# Minibinder design against a DUF2951 family protein

Target, a DUF2951 family protein: MTQTAKEVEDMKEFMTVLMDVKVSLAEQNGKLDSLLDMKDKINETYDIAKEADSRSESNEKDIGHLQTKVSSKASKEDVEKIIKQRENTFKNLPAWIALAISMSGFILTYLAN

Starting minibinder: SNEAMKQERLQDLKDLSERIASVAAKIAADDALPPEVKKGLLAVAASLQVEVKSLTKKAEKLN

Backbone model:
Amino acid sequence: MTQTAKEVEDMKEFMTVLMDVKVSLAEQNGKLDSLLDMKDKINETYDIAKEADSRSESNEKDIGHLQTKVSSKASKEDVEKIIKQRENTFKNLPAWIALAISMSGFILTYLAN
Amino acid sequence: SNEAMKQERLQDLKDLSERIASVAAKIAADDALPPEVKKGLLAVAASLQVEVKSLTKKAEKLN
Repeated sequence: MTQTAKEVEDMKEFMTVLMDVKVSLAEQNGKLDSLLDMKDKINETYDIAKEADSRSESNEKDIGHLQTKVSSKASKEDVEKIIKQRENTFKNLPAWIALAISMSGFILTYLAN
Repeated sequence: SNEAMKQERLQDLKDLSERIASVAAKIAADDALPPEVKKGLLAVAASLQVEVKSLTKKAEKLN
């Protein structure tokens, strides 16, 4: 009687621990899949940021060519306004890239938790 | 048998550990990732390995 009740309790403990391991195993596999998805999303976000930066550089060159053409036809004061406007706009490009990296860091913090 | 179930879980844990290592190697080899992001992703992979090691010890205690 007592020995049989002990054997049943030992079997319940074994199966409980085994099930806990199995559930935790599935959880770790899911977290690993999420890690791969996050890596892919980070790469996609970085590619988008690189394309935006490339377009900004092209726009900077185009504005430079327009400034040359305008300076032959416009007053010096008007040309200086255009140059100053362009220069101020493009000084913020590192901030855009920093935002993309910051969002990636937020994702990593979320995964780590 | 109980021993067979235990060995099956230990094999599953070994397989998961190898999968985590494979993913970590892919992350480490990805030169497109910013260095700080790569370090963070590798830290998460390392945390998963620690958890798998803990589960392995738990499963090994089954008799």

All structures and binding effects described here are computed, not measured.

## The interface around target Leu18 and beyond

Round 1 makes M5V in the binder's first helix, where Met5 rests against target Met15 and Leu18. The replacement is predicted to be detrimental, and the starting design remains the current lead. The variant cannot be placed reliably, but the shorter, branched valine may fall short of this hydrophobic patch.

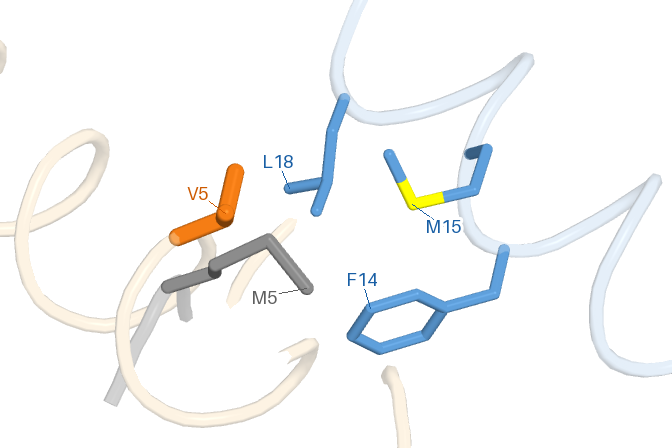
M5V beside target Phe14, Met15 and Leu18, with the old side chain gray, the new one orange and target residues blue. These views use one predicted model apiece and draw its polar contacts as dashes; the text counts only contacts that most of the models share.

Round 2 combines L13Q/I27Y/E36L/L62W. Leu13 contacts target Leu25, Ile27 meets target Leu35 and Lys39, Leu62 covers target Phe14, Val17 and Leu18, and Glu36 has no consistent partner. Here predicted binding falls sharply. No dependable complex emerges, though added polarity or aromatic bulk could disrupt these aliphatic contacts.

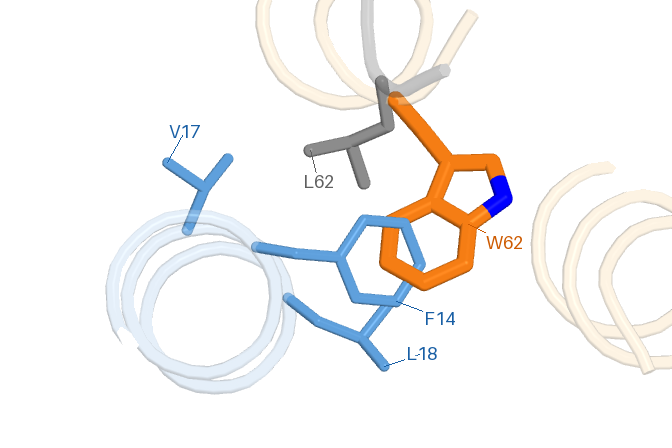
L62W laid onto the earlier pose, near target Phe14, Val17 and Leu18.

Round 3 tests R9A/L48Q/K58Y. Arg9 lies along target Leu18, Val21 and Lys22, and Leu48 against target Lys31 and Leu32, while Lys58 touches target Val17 and Val21 and pairs with Asp20. Swapped into the current lead, the set impairs modelled binding. Its placement is uncertain, so lost packing and a lost salt bridge are only possible causes.

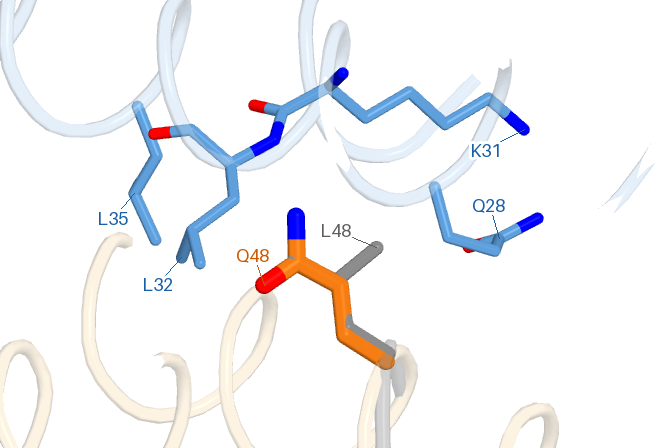
L48Q laid onto the earlier pose, near target Gln28, Lys31 and Leu32.

Round 4 replaces the same arginine alone, with R9D. The variant shows far poorer predicted binding and no trustworthy pose. A short, charged side chain probably suits target Leu18 and Val21 badly, despite the nearby positive Lys22.

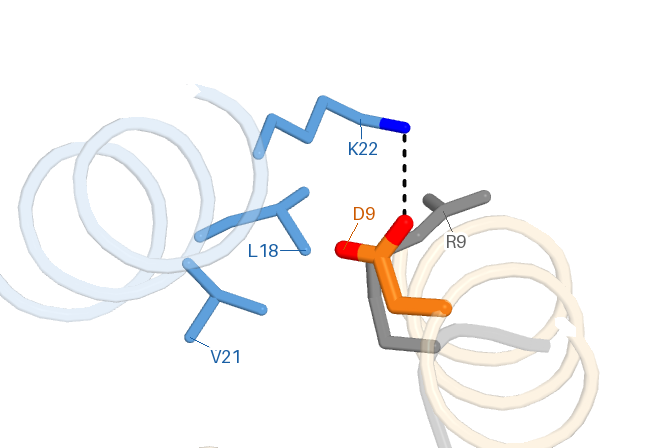
R9D beside target Leu18, Val21 and Lys22.

Round 5 tries R9Q at that site. Predicted affinity increases, and the variant becomes the current lead. Gln9 still touches target Leu18 and Lys22, and binder Met5 gains target Phe14. Glutamine plausibly keeps enough length to pack while removing a positive charge beside the lysine.

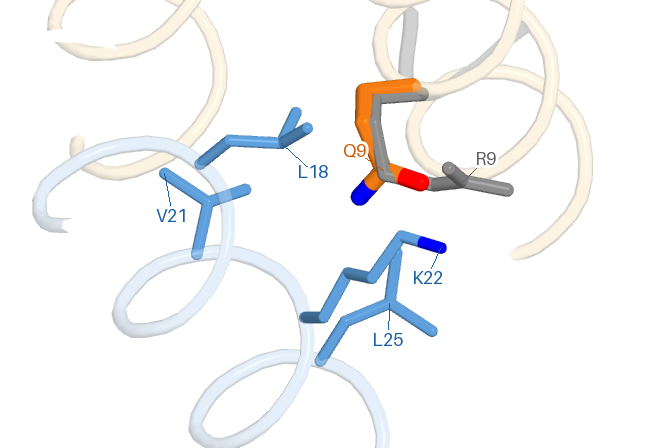
R9Q beside target Leu18, Val21 and Lys22.

## The binder's connecting loop and flanking helices

Round 6 introduces K26I/A32K/L41M. Lys26 and Ala32 only graze target Lys39 and Asn43, respectively, while Leu41 contacts target Leu35 and Lys39. The computed verdict is beneficial, and all three replacements carry forward.

Ile26 now leans on target Lys39, which loses contacts with binder Ile27 and Asp30, and Met41 adds target Met38. Lys32 lies against target Asn43 and Tyr46 and forms a salt bridge with Asp47. The broader coverage may explain the gain, although no replacement is isolated.

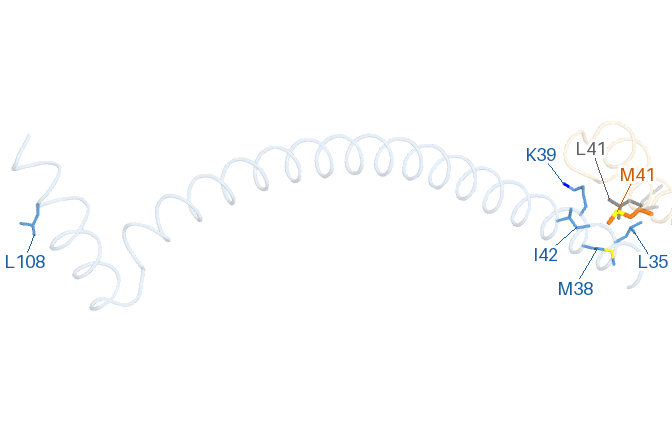
L41M beside target Leu35, Met38 and Lys39.

Round 7 makes R19H/K32I/L55Y/L62M. Arg19 hydrogen-bonds to target Asn29, touches Leu32 and pairs with Asp33, while Lys32 pairs with target Asp47. Leu55 meets target Ser24, and Leu62 target Phe14 and Val17. Here expected binding drops steeply. His19 and Ile32 keep their packing, but both salt bridges and the hydrogen bond disappear, probably outweighing the wider reach of Tyr55.

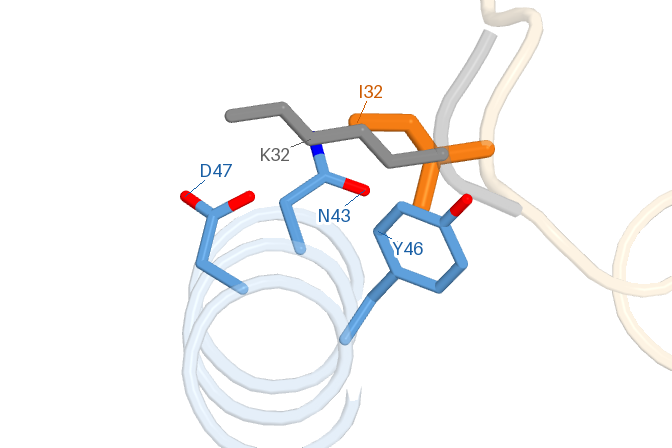
K32I beside target Asn43, Tyr46 and Asp47.

Round 8 applies R19E/L33Y/A45I, changing Arg19 again along with Leu33, which contacts target Lys39 and Ile42, and Ala45, which brushes target Leu35. In the current lead, these replacements severely impair predicted binding. The geometry is unresolved, but Glu19 may repel target Asp33.

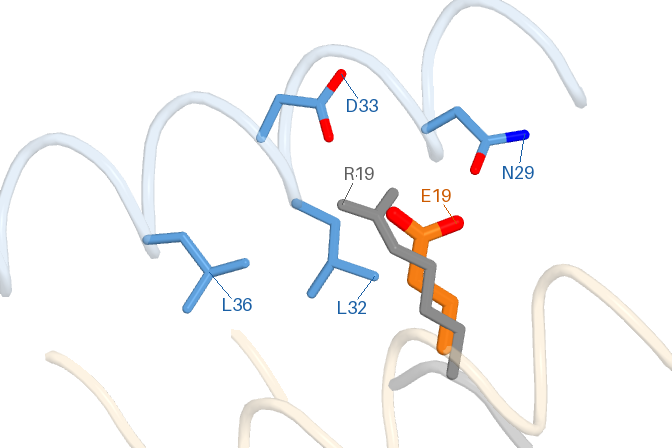
R19E laid onto the earlier pose, near target Asn29, Leu32 and Asp33.

Round 9 changes only that loop leucine, with L33R. The variant shows much poorer modelled binding. The binder adopts another pose, with Arg33 engaging target Glu7 and Asp10, which suggests that the original site beside target Lys39 and Ile42 disfavors a positive charge.

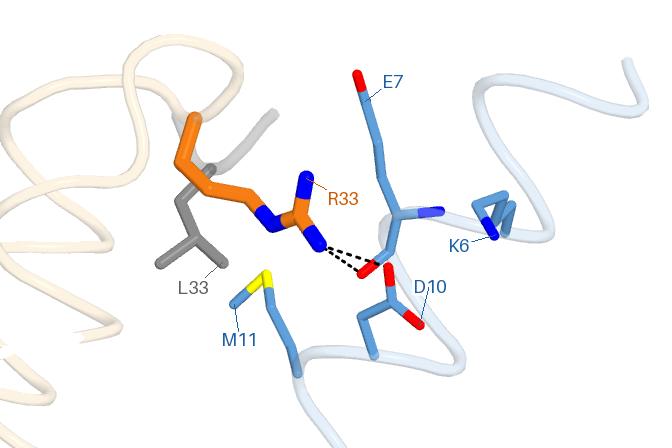
L33R near target Glu7 and Asp10, with the old binder laid onto the new pose.

## The interface from target Ser24 to Met38 and its flanks

Round 10 tests R19K/V44E/E51W. Arg19 engages target Asn29, Leu32 and Asp33, Val44 touches target Leu35, and Glu51 meets target Gln28. Predicted affinity falls far below that of the current lead. Lys19 preserves the arginine's contacts, whereas Glu44 scarcely reaches target Leu35 and binder Lys58 loses its salt bridge to target Asp20. The new charge at 44 or bulk at 51 therefore seems the likelier cause.

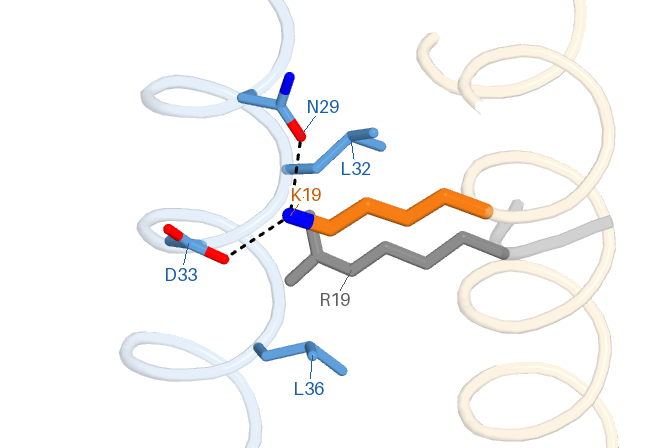
R19K beside target Asn29, Leu32 and Asp33.

Round 11 combines L16Q/V37I/A45T/L55M. Leu16 sits against target Gln28 and Asn29, and Leu55 against target Ser24, while Val37 and Ala45 skim target Ile42 and Leu35, respectively. The set is predicted to be beneficial and becomes the current lead.

Gln16 hydrogen-bonds to both target amides and touches Leu25, Met55 adds target Val21, and Gln9 gains a hydrogen bond to the backbone of target Leu18. Ile37 and Thr45 remain peripheral. Pairing amide with amide is a plausible contributor, but the gain belongs to the whole set.

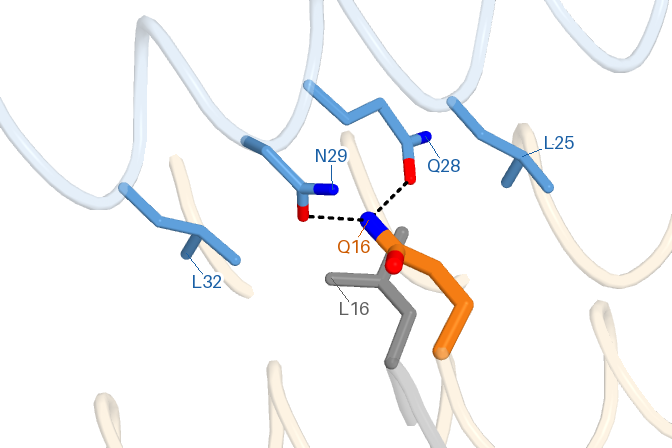
L16Q beside target Leu25, Gln28 and Asn29.

Round 12 makes M41Y, where Met41 contacts target Leu35 and Met38. Here predicted binding stays about steady, and methionine is retained. Tyr41 also reaches target Ile42 and Leu108, but binder Ile27 loses target Leu35, perhaps cancelling the benefit.

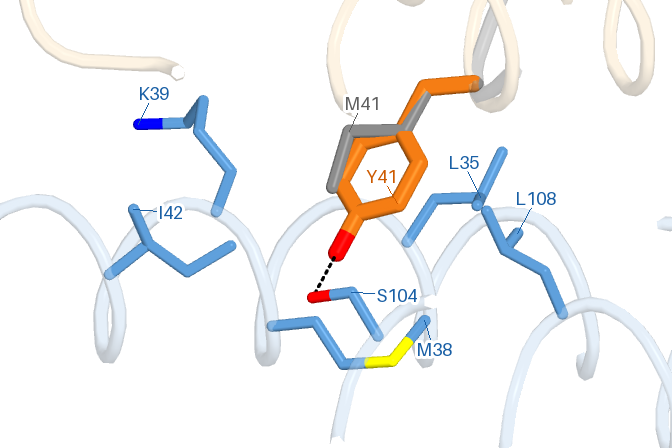
M41Y near target Leu35, Met38, Ile42 and Leu108, with the old binder laid onto the new pose.

Round 13 introduces L13D/R19L/E51F/L62H. Leu13 covers target Val21 and Leu25, and Leu62 target Phe14 and Val17. Arg19 and Glu51 hydrogen-bond to target Asn29 and Gln28, respectively. Placed in the current lead, the set greatly weakens computed binding. No reliable pose results, but putting polar groups at hydrophobic sites, and the reverse, probably mismatches the surface.

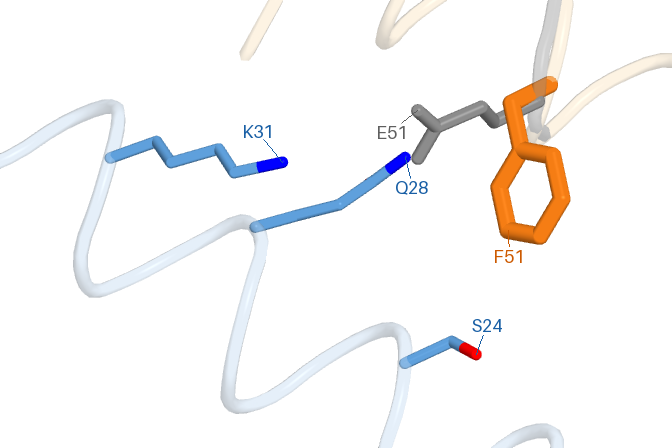
E51F laid onto the earlier pose, near target Ser24, Gln28 and Lys31.

Round 14 applies Q16I/D30G/L48F. Gln16 bonds to target Gln28 and Asn29, Asp30 touches target Lys39 and bonds to Asn43, and Leu48 meets target Gln28 and Leu32. The variant shows far poorer predicted binding. The pose shifts, carrying Phe48 to the target stretch from Leu18 to Leu25. Neither Ile16 nor Gly30 can form side-chain hydrogen bonds, which may have helped align the binder.

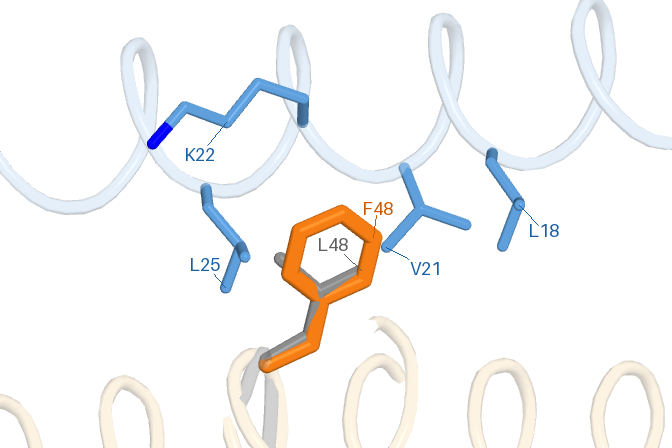
L48F near target Leu18, Val21, Lys22 and Leu25, with the old binder laid onto the new pose.

## The binder's first helix and loop

Round 15 tests L13M/Q16F/K32R. Leu13 touches target Val21 and Leu25, Gln16 bonds to the two target amides, and Lys32 pairs with target Asp47. Expected affinity decreases greatly relative to the current lead. Arg32 keeps the lysine's contacts, but Met13 loses target Leu25, and Phe16 packs broadly without hydrogen bonds. The changes in the helix thus look more costly than the one in the loop.

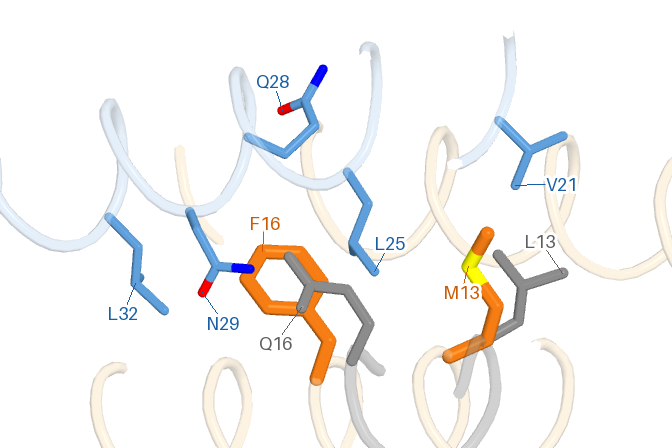
Q16F and L13M beside target Val21, Leu25, Gln28 and Asn29.

Round 16 restores four starting residues with Q9R/Q16L/I26K/K32A. Gln9 bonds to target Leu18, Gln16 to target Gln28 and Asn29, and Lys32 to target Asp47, while Ile26 rests on target Lys39. The predicted effect is detrimental. Much of the packing survives, but those hydrogen bonds and the salt bridge vanish, suggesting that they help collectively.

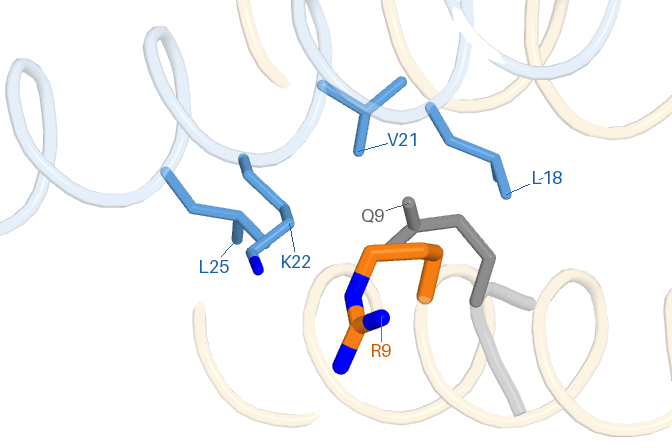
Q9R beside target Leu18, Val21 and Lys22.

Round 17 makes M5W/K6Y/L33W/V52N. Met5 covers target Phe14, Met15 and Leu18, and Leu33 target Lys39 and Ile42. Lys6 and Val52 lightly touch target Phe14 and Gln28, respectively. Here modelled binding declines sharply. All three aromatics find contacts, yet Gln9 loses its hydrogen bond and its contact with target Val21. The bulky rings may disturb neighboring residues, though the contacts do not clearly explain so large a drop.

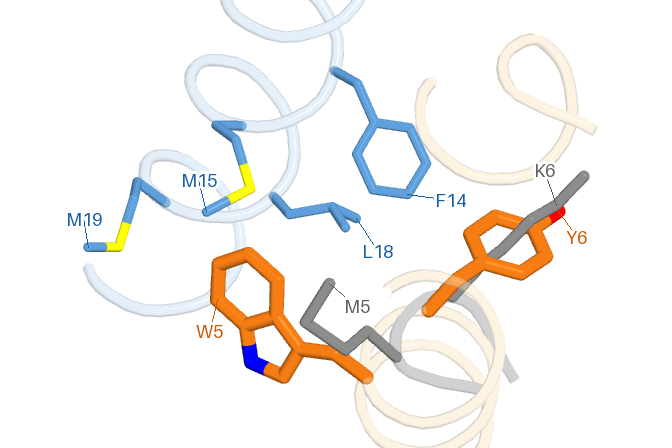
M5W and K6Y near target Phe14, Met15, Leu18 and Met19, with the old binder laid onto the new pose.

## The whole interface

The best design is the lead from round 11, carrying R9Q/L16Q/K26I/A32K/V37I/L41M/A45T/L55M. It is predicted to bind far better than the starting design, with a confidently modelled interface.

Final sequence: SNEAMKQEQLQDLKDQSERIASVAAIIAADDKLPPEIKKGMLAVTASLQVEVKSMTKKAEKLN

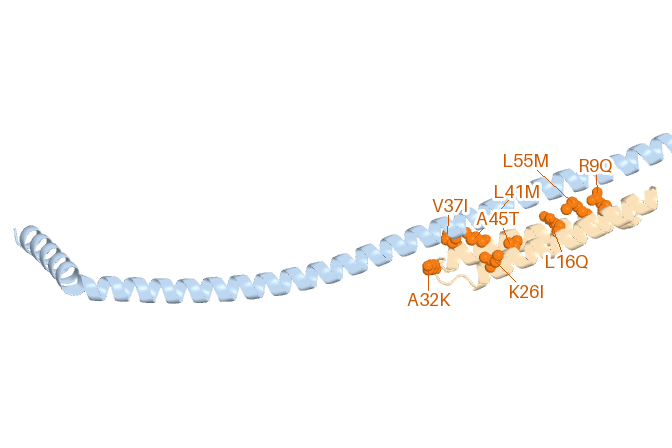
The final complex, with the target pale blue, the binder pale orange and side chains that differ from the start as orange spheres.

The predictions favor a strip of aliphatic side chains along the target's helical face. Binder Met5, Leu13, Met55 and Leu62 cover the target from Phe14 to Leu25, while binder Ile20, Val23, Ile26, Ile27, Leu33, Met41, Val44 and Leu48 cover it from Leu32 to Ile42. Position 41 also tolerates tyrosine.

Within this strip, they favor glutamine at 9, the only gain isolated to a single replacement. With support only from combined changes, they also favor Gln16, Arg19 and Glu51 as hydrogen-bond partners for target Gln28 and Asn29, Asp30 for target Asn43, and a positive residue at 32 for target Asp47.

They disfavor valine at binder position 5, aspartate at 9 and arginine at 33. Less directly, they argue against putting charges on the hydrophobic strip, adding several large aromatics at once, and trading polar bonds for extra packing.